# Recognition of a Sulfurimonas periplasmic protein by a minibinder

A methionine, just beyond a pair of prolines on one helix, marked the site studied here on a periplasmic protein from Sulfurimonas sp. Nonpolar side chains surrounded it, bordered by lysines and acidic residues. All structures and binding effects described here came from computation rather than measurement.

Target sequence: MKTLLLISLITLNILFAQNTAKTNPYLHGDHFPKGYFLIPHAMPHFMHIYMKEGGSLELEDLTEKQEAIIENSFDKTPPKVMKLAKEIQALESQVVFSVIEEGKSAEALDKILNNIASKRKEMTILKIGCLNIFKSTLTPKQFNTLKALAKAQAKH

Starting sequence of the 89-residue binder: MTFEEIISFLEKGDFRELIEEIAESSDGDPEEGIDLFQLAFDYLEDNDDDDDIAELFRALRELKKEVRSSGGDEDVEEIIDALADVFFP

Structure prediction before any mutation:
């Protein structure tokens, strides 16, 4: 009985999370999660470049200590960003419902809008922290290589 | 791929195997793969399994490196790349 109740509660929570992501019938395009950063398109994609290039193939003399520091950031920071993005998405759905179905004014939504802005700022701070790790961990030569790769990718 | 199958992988700690199965079952459709990975992440988050979440993301990072190096199945590579693009934003 308790096991069946626990399984039922877990299943219900999963269904609610699924339904929350699909409760905005006006959603068009996929801005989740990159569009939630305050600077969504101007920051270089160092993390993707690092993973795409194998970390060591284009960044000569990358040490095991350097890799460990960078990769620890990859394992721990992105989940925090994704959790914030999920929270923003849920708040956006509430705002959409409040405006469209309830006719709420911008003033009535001030608290929710400030909460969204604060969470977007926090995501951006986490991203900047990851970028700071690259500069502080890599040698100037390695970091210049990473910047050159990022400039080449951005021209597309 | 069913939600019950996802839970089964997660409860066994088979995170790499889960991501491989997501990539294979998505049949070259990145949106399907993203949705399935999101379900796995949501399940772990709802259960406050922070260590398992870190291992799931570690497995995705490791697969991203390996798929590029090994020259494996193009459809699987596309799904792994799409997952990395979304979940390492």
């Amino acid at each position: 009985m308790k096991t069946l109740l626990l399984i039922s509660l877990i299943t219900l929570n999963i269904l609610f999370a699924q339904n929350t992501a699909k409760t905005n019938p006006y959603l068009h395009g996929d801005h989740f999660p990159k569009g939630y950063f305050l600077i969504p398109h101007a920051m270089p994609h160092f993390m993707h470049i690092y993973m795409k290039e194998g970390g060591s193939l284009e960044l000569e003399d990358l040490t095991e200590k350097q890799e460990a520091i960078i990769e620890n950031s990859f394992d721990k920071t992105p989940p925090k960003v994704m959790k914030l993005a999920k929270e923003i998405q849920a708040l956006e759905s509430q705002v959409v419902f409040s405006v469209i179905e309830e006719g709420k004014s911008a003033e009535a939504l001030d608290k929710i809008l400030n909460n969204i802005a604060s969470k977007r700022k926090e995501m951006t701070i986490l991203k900047i922290g990851c970028l700071n790790i690259f500069k502080s961990t890599l040698t100037p030569k390695q970091f210049n290589t990473l910047k050159a790769l990022a400039k080449a990718q951005a021209k597309h | 791929m069913t939600f019950e199958e996802i839970i089964s992988f997660l409860e066994k700690g088979d995170f790499r195997e889960l991501i491989e199965e997501i990539a294979e079952s998505s049949d070259g459709d990145p949106e399907e793969g993203i949705d399935l990975f999101q379900l796995a992440f949501d399940y772990l988050e709802d259960n406050d399994d922070d260590d398992d979440i870190a291992e799931l993301f570690r497995a995705l990072r490791e697969l991203k490196k390996e798929v590029r190096s090994s020259g494996g199945d193009e459809d699987v590579e596309e799904i792994i790349d799409a997952l990395a693009d979304v979940f390492f934003p």

Each trial made substitutions in the incumbent, the best binder so far, and was judged against it.

## F3M, F87T and F88P

Binder F3 had no lasting target contact, while F87 rested on target M82. Binder F88, in the terminal loop, lay against target M47, M51, F74 and P78, its backbone hydrogen-bonded to H48.

With these substitutions, the complex was predicted to form far less readily. No reliable pose emerged. Losing neighboring aromatic rings probably stripped the nonpolar patch of cover, though no substitution was isolated.

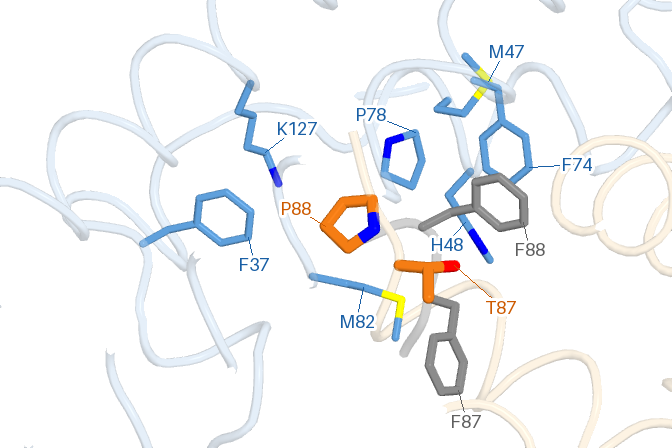
Binder F88P and F87T near target M47, F74, P78 and M82, with old side chains gray, new ones orange and target residues blue. Here and below, any dashes link polar atoms that lie close in one sampled model; the text counts only contacts that most of the models share.

## E45Q, D85E and F87L

Binder E45 touched target K83 and paired with K86, D85 paired with target K34, and F87 covered M82.

With the substitutions in place, predicted binding was weaker. Q45 lost the salt bridge and only grazed K83, E85 kept K34 and reached H48, and L87 still met M82. The lost charge or the smaller side chain on M82 may have contributed.

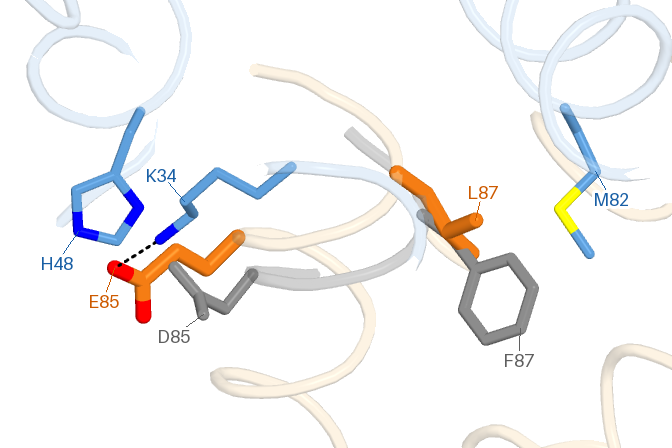
Binder D85E and F87L beside target K34, H48 and M82.

## L39A, R58N and F88S

Binder L39 made no persistent target contact, R58 formed a salt bridge with target D75, and F88 occupied the patch around M47 and F74.

This variant greatly reduced predicted binding and had no dependable pose. Small, polar serine seemed a poor replacement for a ring among nonpolar residues, but the other substitutions could have shared responsibility.

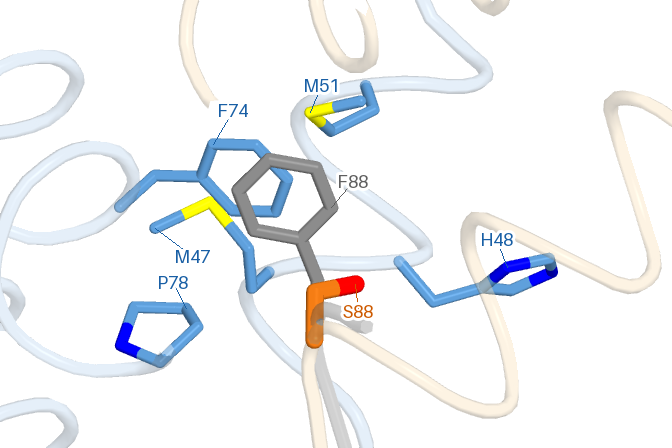
Binder F88S with target M47, H48, M51, F74 and P78.

## F57M

Binder F57, on helix 4, lay against target P78 and P79.

The computed expectation was that methionine weakened binding. M57 kept P79 and touched D75 but lost P78. A flat aromatic face probably covered the paired proline rings better than a flexible chain.

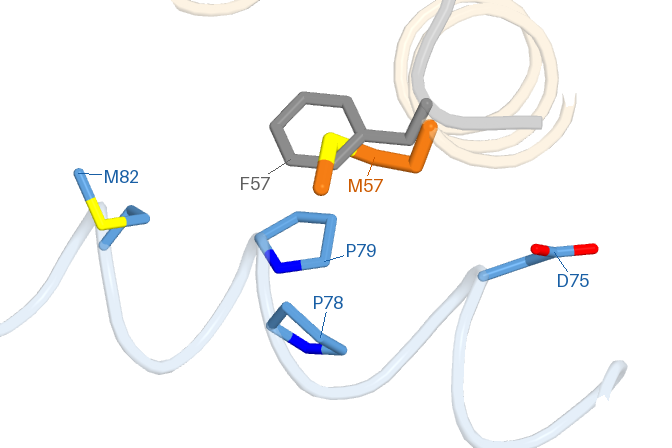
Binder F57M near target D75, P78, P79 and M82.

## F87D

This trial altered only binder F87, the helix 5 partner of target M82.

With aspartate there, the complex was expected to form far less readily, and no credible pose was found. Exchanging a ring for a charge beside methionine likely removed hydrophobic contact and made burial costly.

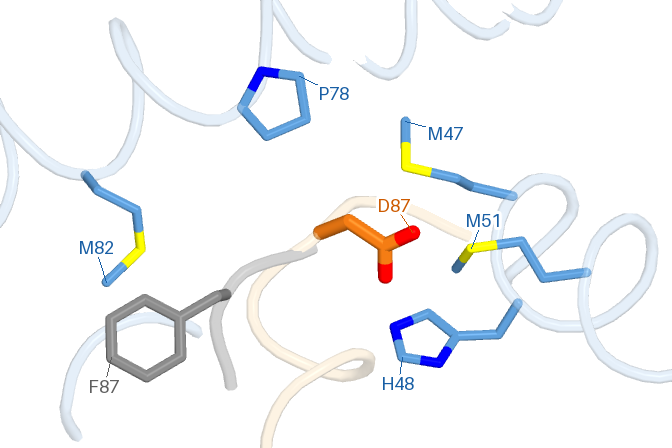
Binder F87D, laid onto the earlier design's pose, near target M47, P78 and M82.

## R58N

Binder R58 both leaned on target D75 and paired with its charge.

With asparagine in place, modelled binding was about the same. N58 still touched D75 without the salt bridge, suggesting that this ion pair added little. That pointed to F88S or L39A as the source of the earlier loss involving R58N.

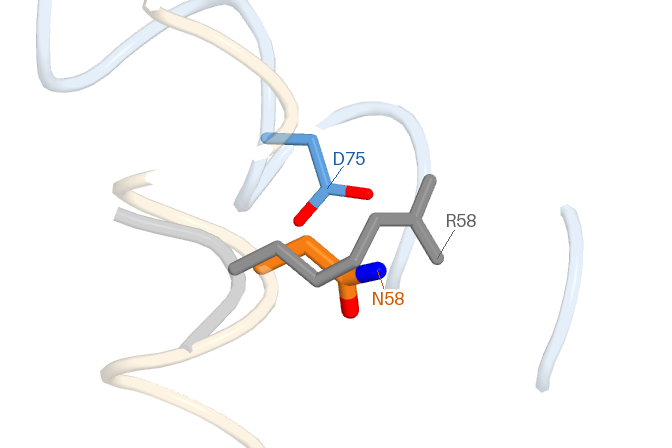
Binder R58N beside target D75.

## F57Y, R58K and P89R

Binder F57 covered the target's paired prolines and R58 engaged D75. The binder's terminal P89 nestled against target P33, F37 and M82, with a backbone hydrogen bond to K127.

The variant sharply reduced predicted binding, leaving no trustworthy pose. Since position 58 had tolerated asparagine, the likelier causes were a hydroxyl near the prolines or a long, charged arginine in a largely nonpolar niche.

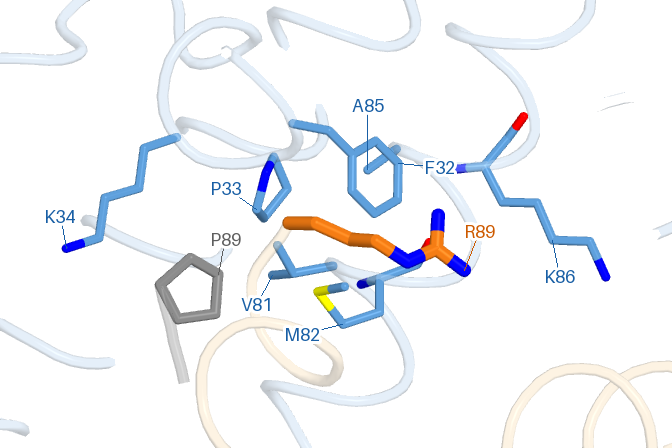
Binder P89R, laid onto the earlier design's pose, near target F32, P33, K34, V81 and M82.

## F41H

Binder F41, on helix 3, pressed against target P79 and M82.

The prediction was that histidine greatly weakened binding. H41 only brushed those residues, the pose shifted, and binder E45 lost its salt bridge to target K86. The smaller, more polar ring apparently fitted this hydrophobic surface poorly.

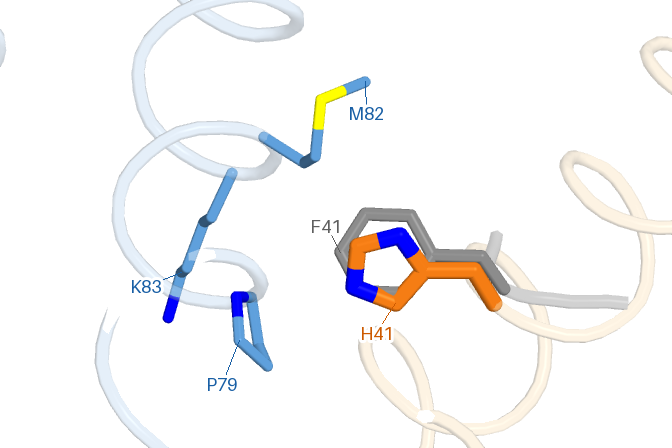
Binder F41H with target P79, M82 and K83.

## E31V

Binder E31 sat close to the like charge of target D30.

After this substitution, the complex was predicted to form about as readily. V31 made no lasting contact. Any repulsion had presumably been minor, perhaps screened by solvent.

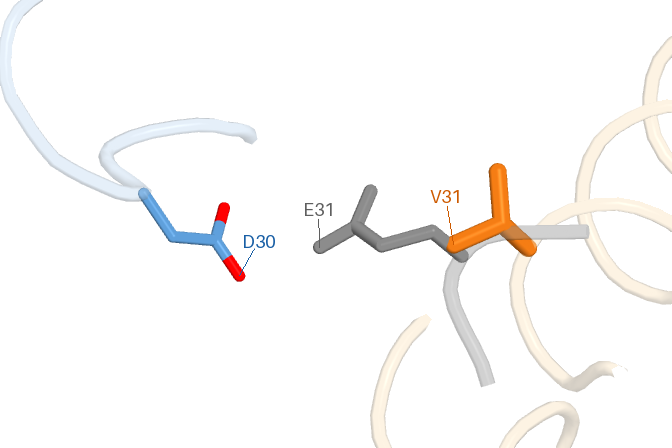
Binder E31V near target D30.

## Q38R

Binder Q38, on helix 3, only grazed target M82.

With arginine in place, expected binding was essentially unchanged. R38 hydrogen-bonded to target Q89, but that bond may simply have replaced comparable ones with water.

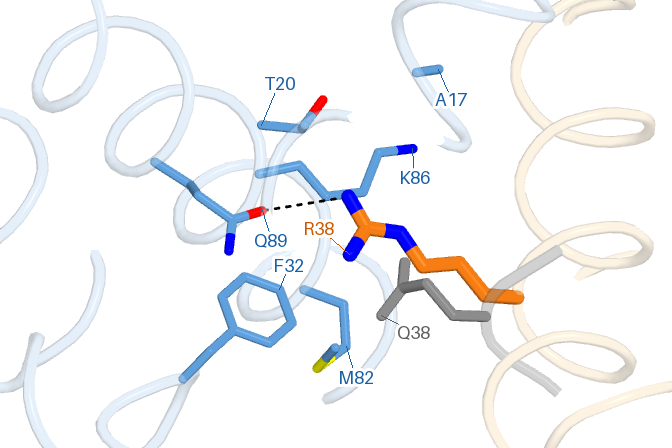
Binder Q38R near target F32, M82, K86 and Q89.

## Q38M, D42F and F57L

Binder Q38 skimmed target M82, D42 paired with K86, and F57 spanned P78 and P79.

This variant markedly reduced computed binding. M38 met target F32 and M82, and F42 leaned on K86, but L57 held only P79. Salt bridges to target K86 and K34 vanished. Losing P78 echoed F57M, although leucine was not tested alone.

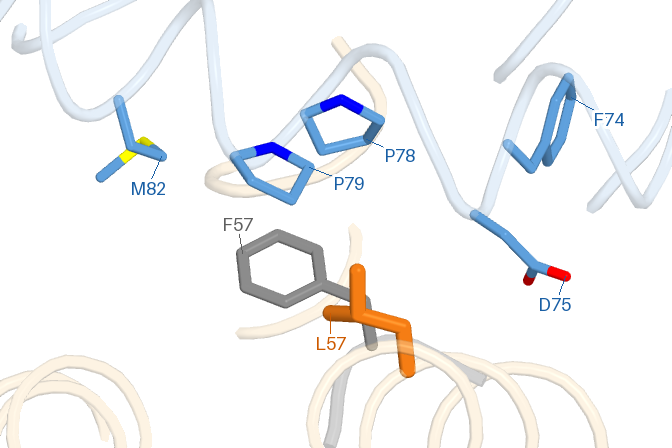
Binder F57L near target F74, D75, P78, P79 and M82.

## D42G

Binder D42 formed a salt bridge with target K86.

The expectation from modelling was that glycine left binding about the same. G42 had no persistent target contact, so this salt bridge appeared dispensable, perhaps because binder E45 could also pair with K86.

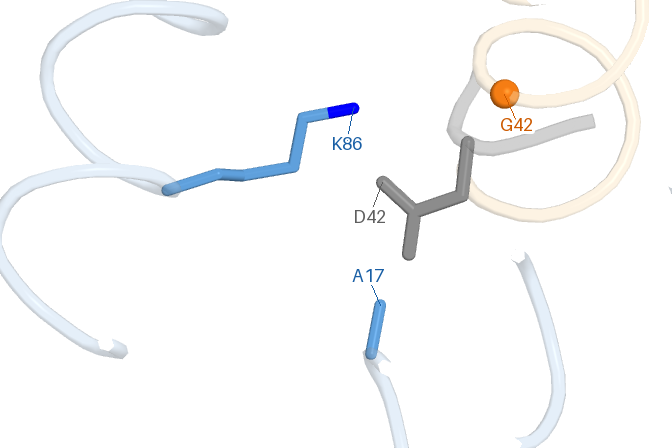
Binder D42G with target A17 and K86.

## D50E

Binder D50, on helix 4, had no lasting contact with the target.

With glutamate there, the complex was predicted to form more readily, and this variant became the incumbent. E50 made no steady contact either, so the contacts did not explain the gain. Glutamate's greater helix propensity was one possibility.

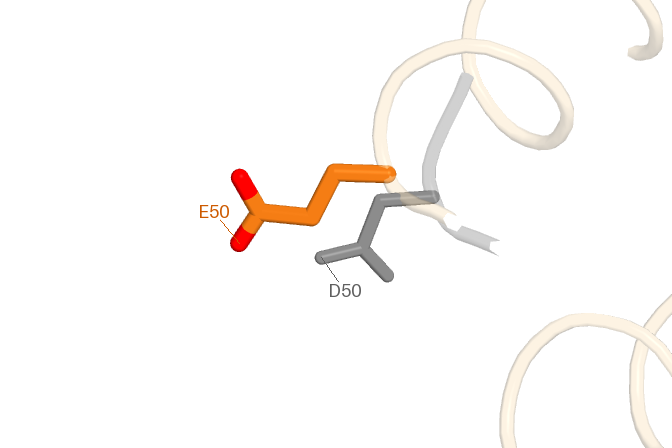
Binder D50E, with no target residue close enough to be drawn.

## F41Y, D46G and P89V

In the D50E incumbent, binder F41 rested on target P79 and M82, D46 had no steady partner, and P89 touched P33, K34, F37 and M82.

With these substitutions in place, predicted binding was far weaker. Y41 kept its contacts and added hydrogen bonds to the target backbone at P79 and K83. V89 exchanged M82 for V81. Reduced cover of M82, a hydroxyl costly to bury, or a helix loosened by glycine might each have contributed.

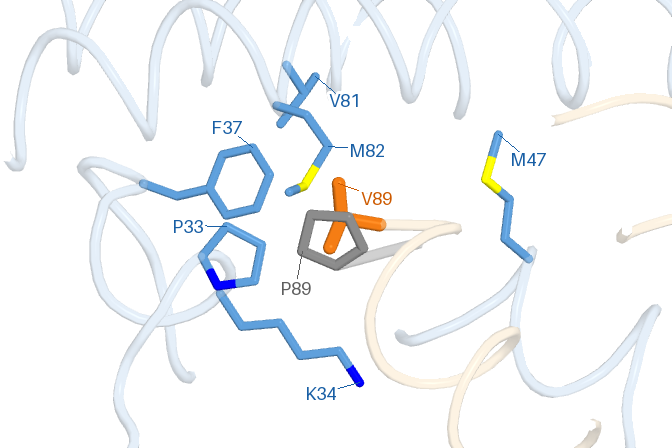
Binder P89V among target P33, K34, F37, M47, V81 and M82.

## R61Y, K64W and A84T

Binder R61 lay on target M51, E71 and F74, with salt bridges to E71 and D75. Binder K64 touched M51, and A84 grazed H48.

This variant improved predicted binding and became the incumbent. Y61 kept arginine's packing partners and hydrogen-bonded to E71. W64 covered M51 and K52, while T84 touched M51 and hydrogen-bonded to K52. Binder D85 switched from target K34 to K52, and F88 lost its backbone bond to H48. Fuller enclosure of M51 plausibly outweighed the lost interactions, but no single substitution could be credited.

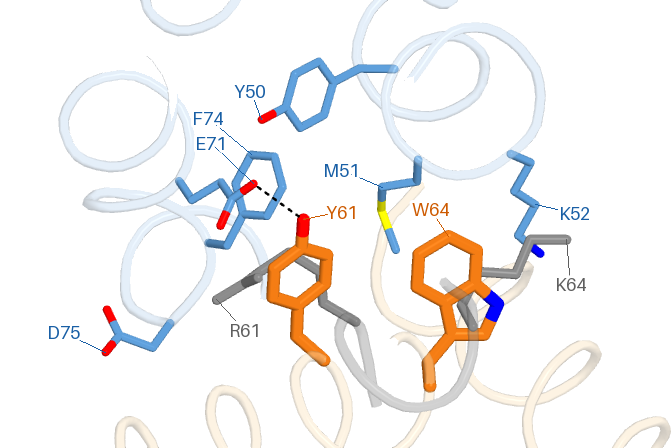
Binder R61Y and K64W near target M51, K52, E71, F74 and D75.

## What the predictions favored

The best design carried D50E, R61Y, K64W and A84T. Its modelled interface was confident, and its predicted binding far exceeded that of the start.

Final sequence: MTFEEIISFLEKGDFRELIEEIAESSDGDPEEGIDLFQLAFDYLEDNDDEDDIAELFRALYELWKEVRSSGGDEDVEEIIDALTDVFFP

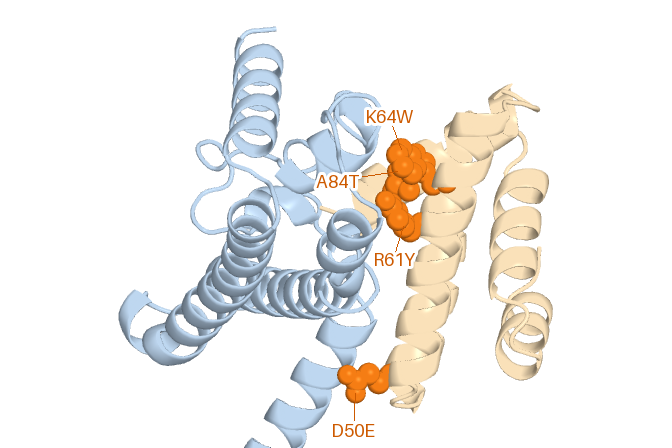
The final complex, with the target pale blue, the binder pale orange and side chains differing from the start as orange spheres.

The predictions favored phenylalanine at binder positions 41, 57 and 87, covering target P78, P79 and M82. Binder F88 and P89 also appeared worth keeping, though they were only changed in combination. Around target M51 and K52, the favored set was aromatic Y61 and W64 with small, polar T84, supported by acidic D81 and D85. Away from the interface, glutamate was preferred to aspartate at position 50.

Binder positions 31, 38, 42 and 58 each tolerated a change of charge. The predictions argued chiefly against putting smaller, flexible or charged side chains in place of the rings that covered the target's nonpolar patch.